# Side-chain swaps in a nanobody against a Pseudomonas DUF7693 protein

The target was a DUF7693 domain-containing protein from Pseudomonas.

Target sequence: MTPTGETLFLQTNPPTQPRPALSAREVCQILRDAALQTRHLQCLDTRSPVQVDIEGWRLTLDFDGKHLRHCQSCVCPAGREGLFEDWQRYGTDPVSLLSTWELAQIERLLSEGCRST

Starting nanobody, numbered sequentially rather than by an antibody scheme: QVQLVESGGGLVQPGGSLRLSCVASGFTLSNVFSNWFRQAPGKEREFVAGVFDFGGPTYYADSVKGRFTVSRDDAKNTVYLQMNSLKPEDTGVYYCKRVDMYGGKSLWGQGTQVTVSS

In silico complex, binder last:
Amino acid sequence: MTPTGETLFLQTNPPTQPRPALSAREVCQILRDAALQTRHLQCLDTRSPVQVDIEGWRLTLDFDGKHLRHCQSCVCPAGREGLFEDWQRYGTDPVSLLSTWELAQIERLLSEGCRST
Amino acid sequence: QVQLVESGGGLVQPGGSLRLSCVASGFTLSNVFSNWFRQAPGKEREFVAGVFDFGGPTYYADSVKGRFTVSRDDAKNTVYLQMNSLKPEDTGVYYCKRVDMYGGKSLWGQGTQVTVSS
Repeated sequence: MTPTGETLFLQTNPPTQPRPALSAREVCQILRDAALQTRHLQCLDTRSPVQVDIEGWRLTLDFDGKHLRHCQSCVCPAGREGLFEDWQRYGTDPVSLLSTWELAQIERLLSEGCRST
Repeated sequence: QVQLVESGGGLVQPGGSLRLSCVASGFTLSNVFSNWFRQAPGKEREFVAGVFDFGGPTYYADSVKGRFTVSRDDAKNTVYLQMNSLKPEDTGVYYCKRVDMYGGKSLWGQGTQVTVSS
């Protein structure tokens, strides 16, 4: 088939994610596991926004030193990614799905573990 | 203006090698996760490889592990995909995607064609 017959379809479509993006719920579960300490959270970069590793899940968190507001992005061990701009389309983000207790535990872990030394 | 430009595609025989480049211009990002995807005719675009900036891990689809290597040159704001032992099933358009981990947004390049055929 020549490009003439099919070109308009390919030209008008934005790139699509070939694998499902990480849902806010999937990333929330990783944060929940860290809050319960069933997975280890390690701080990689203490500058705002902070970067953490949770057993191969790499997250960028909007943490101001006391309060965690949003998860900006996440890459899972398989290389699937989740982005704040995509989650916002659905009115969610992983942090908003945490319970008050879970959020407090993450904030404590970040305050203790992301201290610059 | 912000742009990603892929290059290095071409026609190569099975078992051959190619090195793809993805140059970013119009921005300097810290905390970037850079990906390569490919799309064969009639198939969905699939993940190939990814790399975090400075000190971060690399990622590979199972179909390319051991054959492809993703890397970066921060001074040139460029991400590379070294493709060795190429197979006909590696044929497709290869796209660079860069994720601004801090901003939680991404940008795609326009793609470069790779054809593996005898």

All structures and outcomes below were computed, and none was confirmed by experiment.

## Tyrosine in place of Phe52

The starting nanobody served as the first working design, and its Phe52, in CDR2, rested against target Arg58 and Val75. Modeling suggested that tyrosine here greatly loosened binding. The candidate had no reliable pose and was dropped. The added hydroxyl may have fitted poorly between these target side chains.

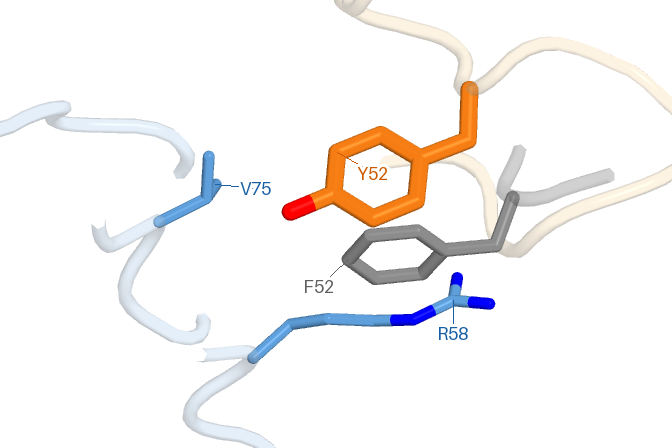
Tyrosine in place of Phe52 beside target Arg58 and Val75, with the old side chain gray, the new one orange and target residues blue. Here and below, any dashes link polar atoms that lie close in one sampled model; the text follows the consensus of the predictions, so the two can differ.

## Asparagine in place of Lys97

Lys97, in CDR3, lay against target Glu81 and formed a salt bridge with it. With asparagine in place, the target was predicted to be engaged far worse than by the working design. No dependable complex emerged, plausibly because the short, neutral amide could not replace the charge pair.

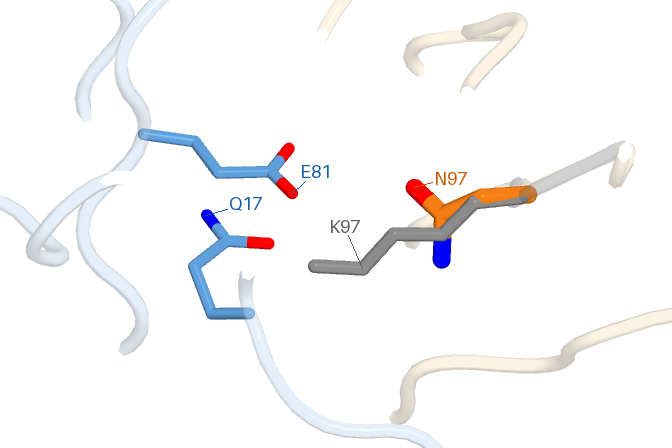
Asparagine in place of Lys97, laid onto the earlier pose near target Gln17 and Glu81.

## Methionine in place of Lys97, leucine in place of Gly103

This candidate changed the lysine paired with target Glu81, along with a CDR3 glycine that grazed target Gln72. Its computed binding was far inferior to that of the working design, and its pose was uncertain. Methionine approximates lysine's length without its charge, so the result again pointed to the salt bridge, although the leucine may have contributed.

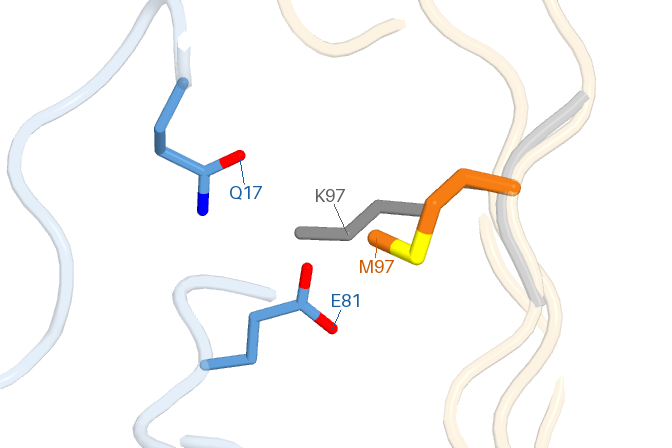
Methionine in place of Lys97, laid onto the earlier pose near target Gln17 and Glu81.

## Asparagine in place of Tyr102, arginine in place of Lys105

In CDR3, Tyr102 hydrogen-bonded to target Asp45, lay against Pro49, Gln51 and Thr60, and bonded through its backbone to Gln72. The binder's Lys105 rested on target Glu85. The candidate was predicted to bind far more weakly than the working design. It could not be placed reliably, and this comparison alone did not separate the two swaps.

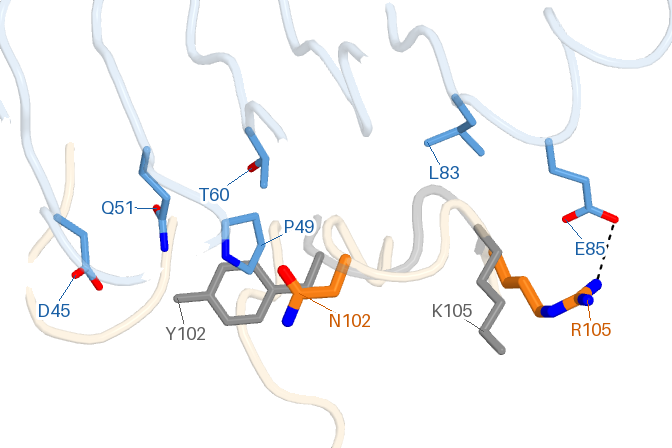
Asparagine in place of Tyr102 and arginine in place of Lys105, with target Asp45, Pro49, Gln51, Thr60 and Glu85.

## Phenylalanine in place of Met101, threonine in place of Ser106

Met101, in CDR3, covered target Ser73 and Val75 and made a backbone hydrogen bond to Ser73, while the backbone of binder Ser106 bonded to target Glu85. For predicted binding, the swaps were strongly detrimental. No convincing pose was found. Either a rigid ring or a branched threonine could have disturbed the loop's backbone bonds.

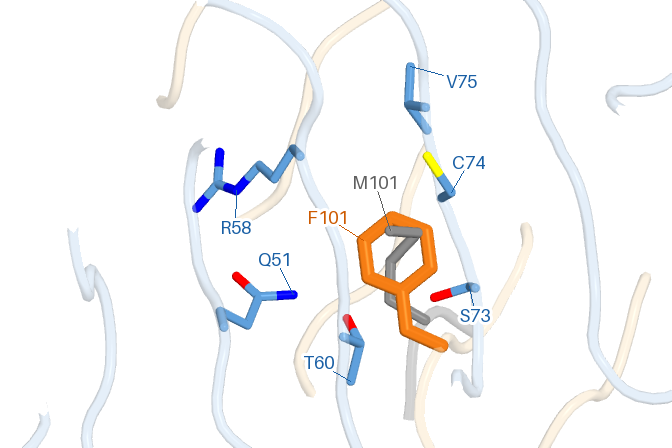
Phenylalanine in place of Met101, laid onto the earlier pose near target Arg58, Ser73 and Val75.

## Leucine in place of Phe52, methionine in place of Val99

Phe52 contacted target Arg58 and Val75, whereas Val99, in CDR3, only brushed target Glu81 and Leu83. The model indicated that the pair loosened binding substantially. The pose was unresolved. Loss of the flat ring or crowding by the longer methionine might have been responsible.

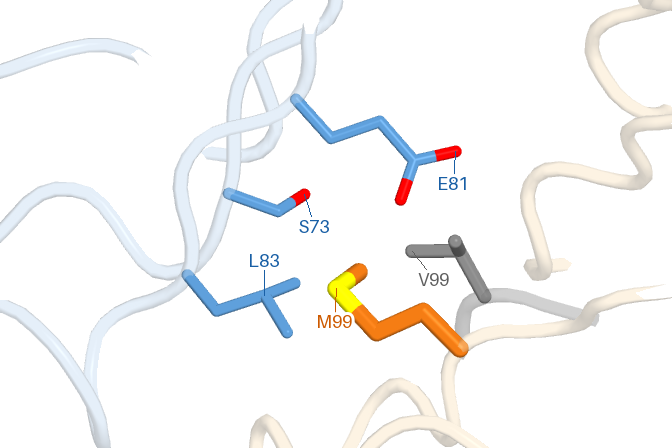
Methionine in place of Val99, with target Ser73, Glu81 and Leu83.

## Glutamate in place of Phe52, asparagine in place of Ser106

These swaps altered the ring against target Arg58 and Val75 and the serine whose backbone bonded to target Glu85. With both in place, modeled engagement was far worse than for the working design. No trustworthy pose resulted. Glutamate could in principle pair with the arginine, but would be a poor neighbor for the nonpolar valine.

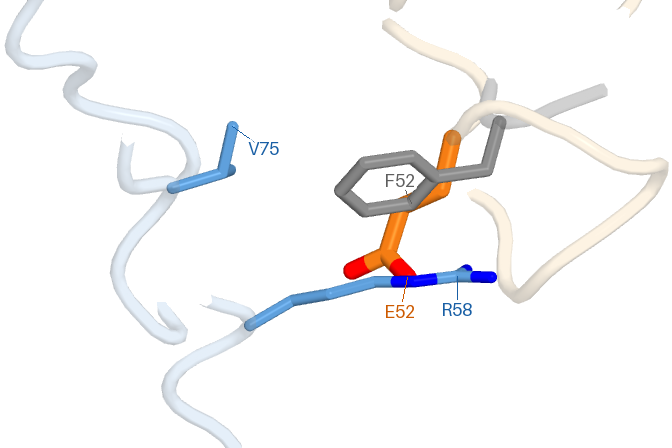
Glutamate in place of Phe52, laid onto the earlier pose near target Arg58 and Val75.

## Arginine in place of Gly56, leucine in place of Tyr59

In CDR2, Gly56 lay at the edge of target Arg58, and Tyr59 spread across target Val75, Pro77 and Gly79. Set against the working design, the candidate showed far inferior predicted binding. It lacked a credible pose. The new arginine may have repelled target Arg58, and leucine may have covered less surface than the ring.

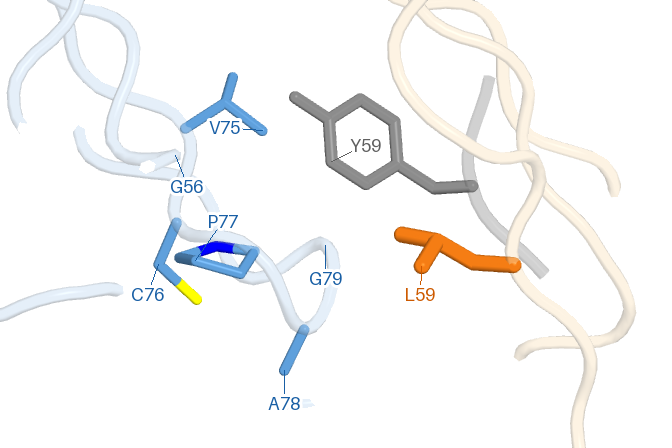
Leucine in place of Tyr59, with target Val75, Pro77, Ala78 and Gly79.

## Glutamine in place of Phe52, glutamate in place of Pro57

Phe52 leaned on target Arg58 and Val75, and Pro57, also in CDR2, only skimmed that arginine. The candidate and the working design were predicted to bind about equally, so the swaps were not kept.

Gln52 made little contact with either target residue, but Glu57 formed a salt bridge with target Arg58. Binder Phe54 gained a backbone bond to that arginine and contact with target Leu44. Binder Phe33 reached target Gly79, while Lys97 lost its packing on target Glu81. The new contacts may have offset the missing ring.

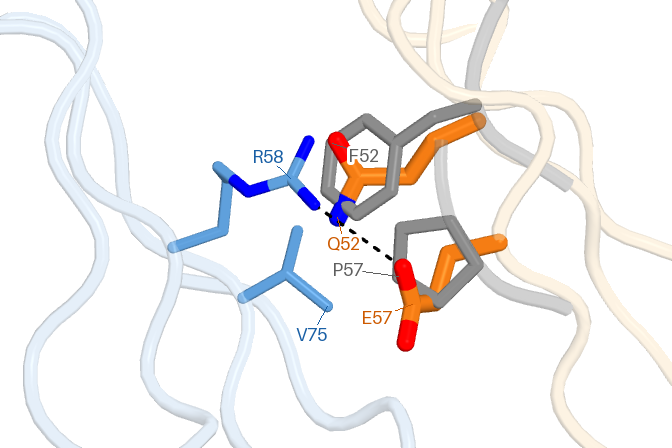
Glutamine in place of Phe52 and glutamate in place of Pro57, with target Arg58 and Val75.

## Asparagine in place of Tyr102

This time the tyrosine contacting target Asp45, Pro49, Gln51, Thr60 and Gln72 was changed alone. The swap was beneficial for predicted binding, and the candidate became the working design.

Asn102 kept only the contact with target Pro49 and the backbone bond to Gln72, while binder Asn31 gained a hydrogen bond to target Thr60. Removing the ring may have opened access to that threonine. The result also implicated Arg105, alone or in combination, in the earlier double swap's poor showing.

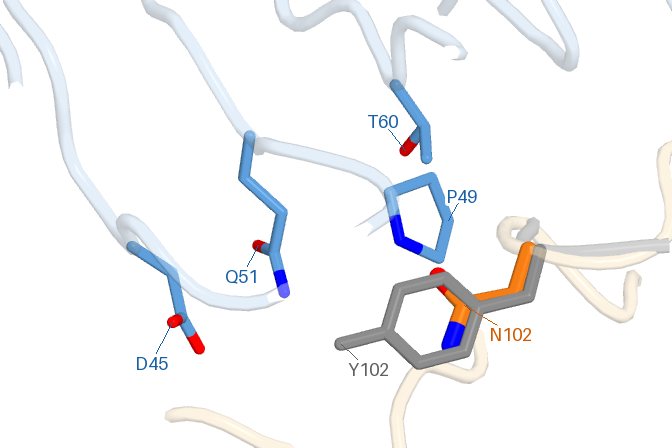
Asparagine in place of Tyr102, with target Asp45, Pro49, Gln51 and Thr60.

## Arginine in place of Gly103, alanine in place of Ser106

Gly103 made marginal contact with target Gln72, and Ser106 bonded to target Glu85 through its backbone. The modeled complex suggested that these swaps tightened binding, and both were carried forward.

Arg103 only grazed target Gln72 and Phe84, Ala106 retained the backbone bond, and binder Tyr59 gained contact with target Val75. The serine hydroxyl thus appeared dispensable, but the contacts did not clearly explain the gain or assign it to either swap.

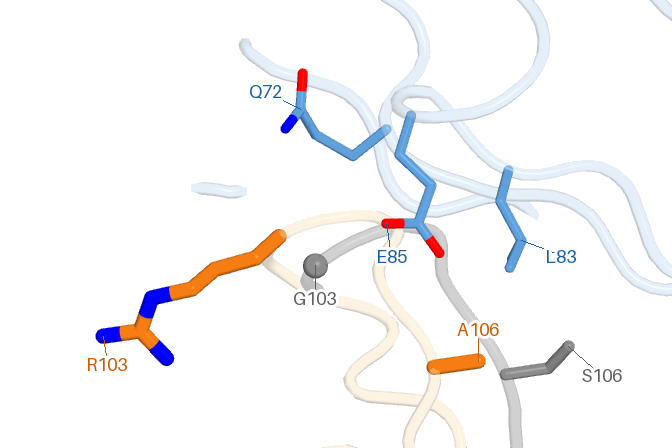
Arginine in place of Gly103 and alanine in place of Ser106, with target Gln72, Leu83 and Glu85.

## Tryptophan in place of Tyr59

Tyr59 now lay across target Val75, Pro77, Ala78 and Gly79. With tryptophan in place, the target was predicted to be engaged worse than by the working design, and tyrosine stayed. Trp59 kept the other three contacts but traded packing on target Pro77 for a hydrogen bond to its backbone. Tyrosine's shape may have suited this loop better.

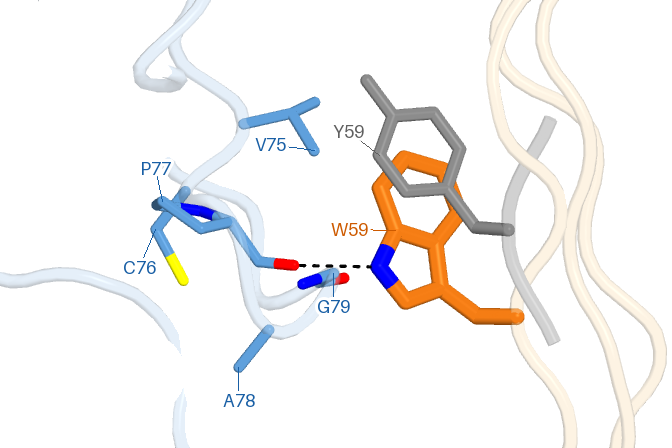
Tryptophan in place of Tyr59, with target Val75, Pro77, Ala78 and Gly79.

## Serine in place of both Asn102 and Gly104

Asn102 touched target Pro49 and bonded to Gln72, while Gly104, also in CDR3, shared a backbone-to-backbone hydrogen bond with target Glu85. The candidate's computed binding was inferior to that of the working design, and it was set aside.

Ser102 preserved both contacts. Ser104 lay against target Leu83 and Phe84 and bonded to the Glu85 backbone, but the pose shifted. Binder Met101 reached target Cys74 and Lys105 formed a salt bridge with target Glu85, while Ala106 lost its bond to that glutamate. A side chain at position 104 may have disrupted the close backbone pairing.

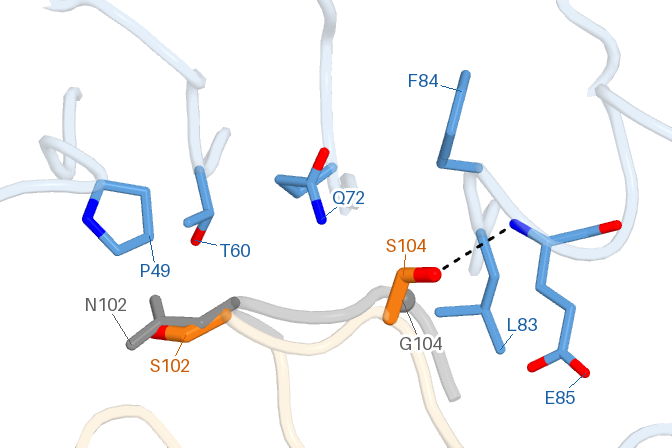
Serine in place of Asn102 and Gly104, with the old binder laid onto the new pose near target Pro49, Gln72, Phe84 and Glu85.

## Valine in place of Phe33, glutamate in place of Phe52

Phe33, in CDR1, and Phe52 both rested on target Val75, with Phe52 also touching Arg58. The candidate was predicted to bind far more weakly than the working design.

Glu52 formed a salt bridge with target Arg58, but Val33 only brushed target Glu81, and binder Tyr59 lost target Val75 and Pro77. The charge pair apparently could not compensate for three rings leaving the target valine.

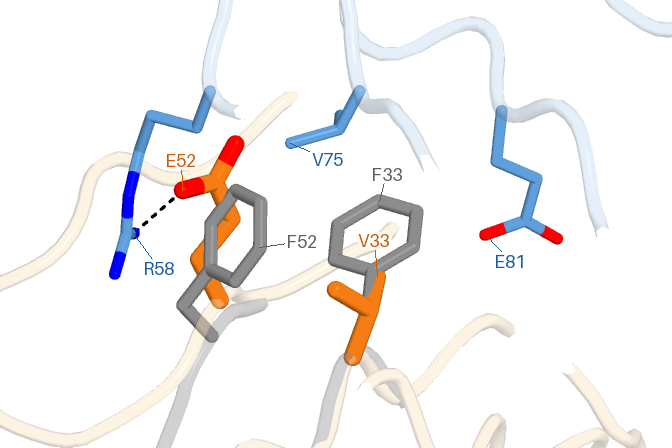
Valine in place of Phe33 and glutamate in place of Phe52, with the old binder laid onto the new pose near target Arg58, Val75 and Glu81.

## Isoleucine in place of Phe33, tyrosine in place of Gly56

Phe33 sat on target Val75, and Gly56 lightly touched target Arg58. In terms of predicted binding, the pair was detrimental and was not kept.

Ile33 contacted target Val75 and Glu81, while Tyr56 found no stable partner. Binder Met101 gained target Cys74, but Tyr59 again lost target Val75 and Pro77. That loss accompanied both aliphatic swaps at position 33, suggesting that a ring there helped seat Tyr59, although neither was tested alone.

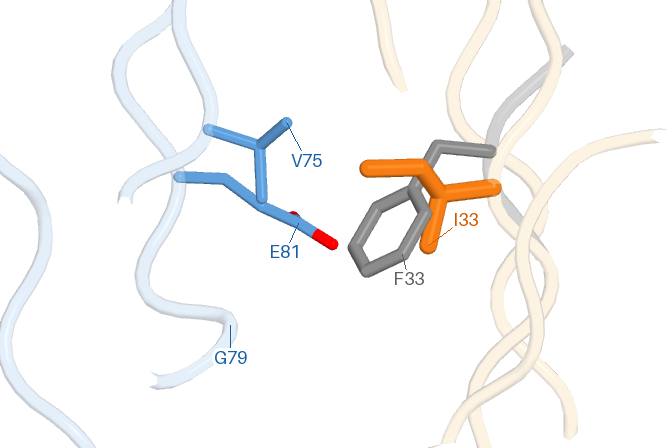
Isoleucine in place of Phe33, with target Val75, Gly79 and Glu81.

## Serine in place of Leu29, tyrosine in place of Phe33

In CDR1, Leu29 had no lasting target contact, and Phe33 lay on target Val75. The modeled complex indicated tighter binding, and this candidate became the working design.

Tyr33 kept target Val75, extended to Gly79 and Glu81, and hydrogen-bonded to the Gly79 backbone. The pose shifted, and binder Phe47 and Lys97 gained packing on target Gly79 and Glu81, respectively. A ring with a polar tip plausibly suited this junction of nonpolar surface and exposed backbone. Ser29 stayed clear of the target, but an indirect contribution could not be excluded.

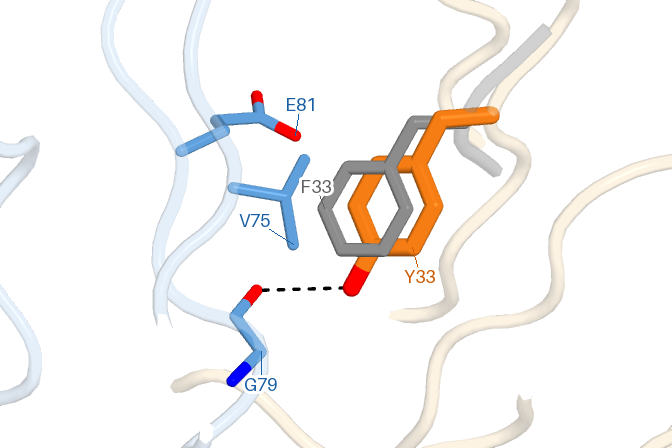
Tyrosine in place of Phe33, with target Val75, Gly79 and Glu81.

## Arginine in place of Asn31, tryptophan in place of Arg103

Asn31, in CDR1, hydrogen-bonded to target Thr60, and Arg103 skimmed target Gln72 and Phe84. With these swaps in place, predicted engagement was far worse than for the working design. No reliable pose was obtained. Arginine may have been too long for the threonine contact or repelled by target Arg58, and tryptophan may have added unwelcome bulk.

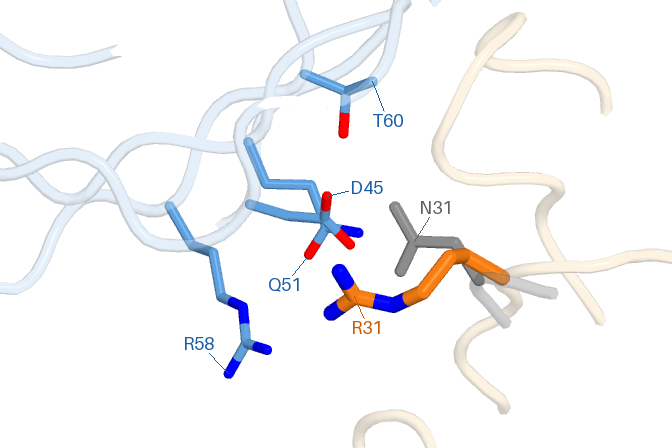
Arginine in place of Asn31, laid onto the earlier pose near target Asp45, Gln51, Arg58 and Thr60.

## The final design

The best design carried Ser29, Tyr33, Asn102, Arg103 and Ala106. It was predicted to bind far better than the starting nanobody, with a confidently modeled interface.

Final sequence: QVQLVESGGGLVQPGGSLRLSCVASGFTSSNVYSNWFRQAPGKEREFVAGVFDFGGPTYYADSVKGRFTVSRDDAKNTVYLQMNSLKPEDTGVYYCKRVDMNRGKALWGQGTQVTVSS

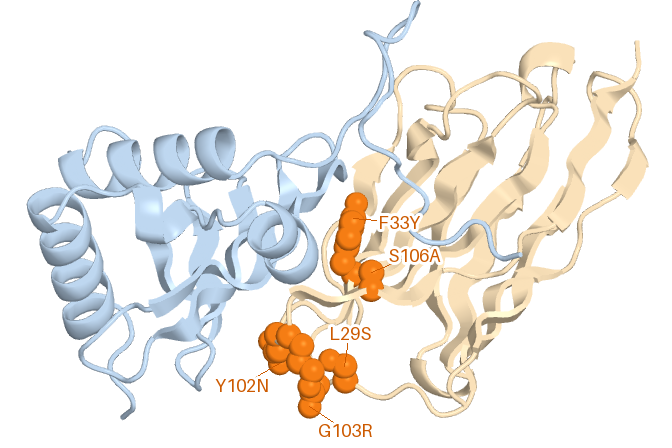
The final complex, with the target pale blue, the binder pale orange and side chains that differ from the start as orange spheres.

## What the predictions favored at this target

The predictions favored aromatic coverage of target Val75 and the following loop, provided by binder Tyr33, Phe52 and Tyr59, with Met101 alongside. Position 33 did best with tyrosine, which also bonded to the target Gly79 backbone. Tyrosine at 52, tryptophan at 59 and candidates with aliphatic residues at 33 fared worse. Losing Phe52 was tolerated only when glutamine came with Glu57, which paired with target Arg58.

Target Glu81 appeared to need the positive charge of binder Lys97, supported by a hydrogen bond from Asn35. Near target Thr60, the models favored compact amides at binder positions 31 and 102.

CDR3 held target Gln72, Ser73 and Glu85 through backbone bonds, and the best arrangement had glycine at binder position 104, lysine at 105 and alanine at 106. Candidates with larger residues at 104 to 106 all scored worse, though each carried a second swap. Overall, the predictions favored preserving these backbone bonds, the salt bridge and the aromatic cluster over adding bulk or new contacts at their expense.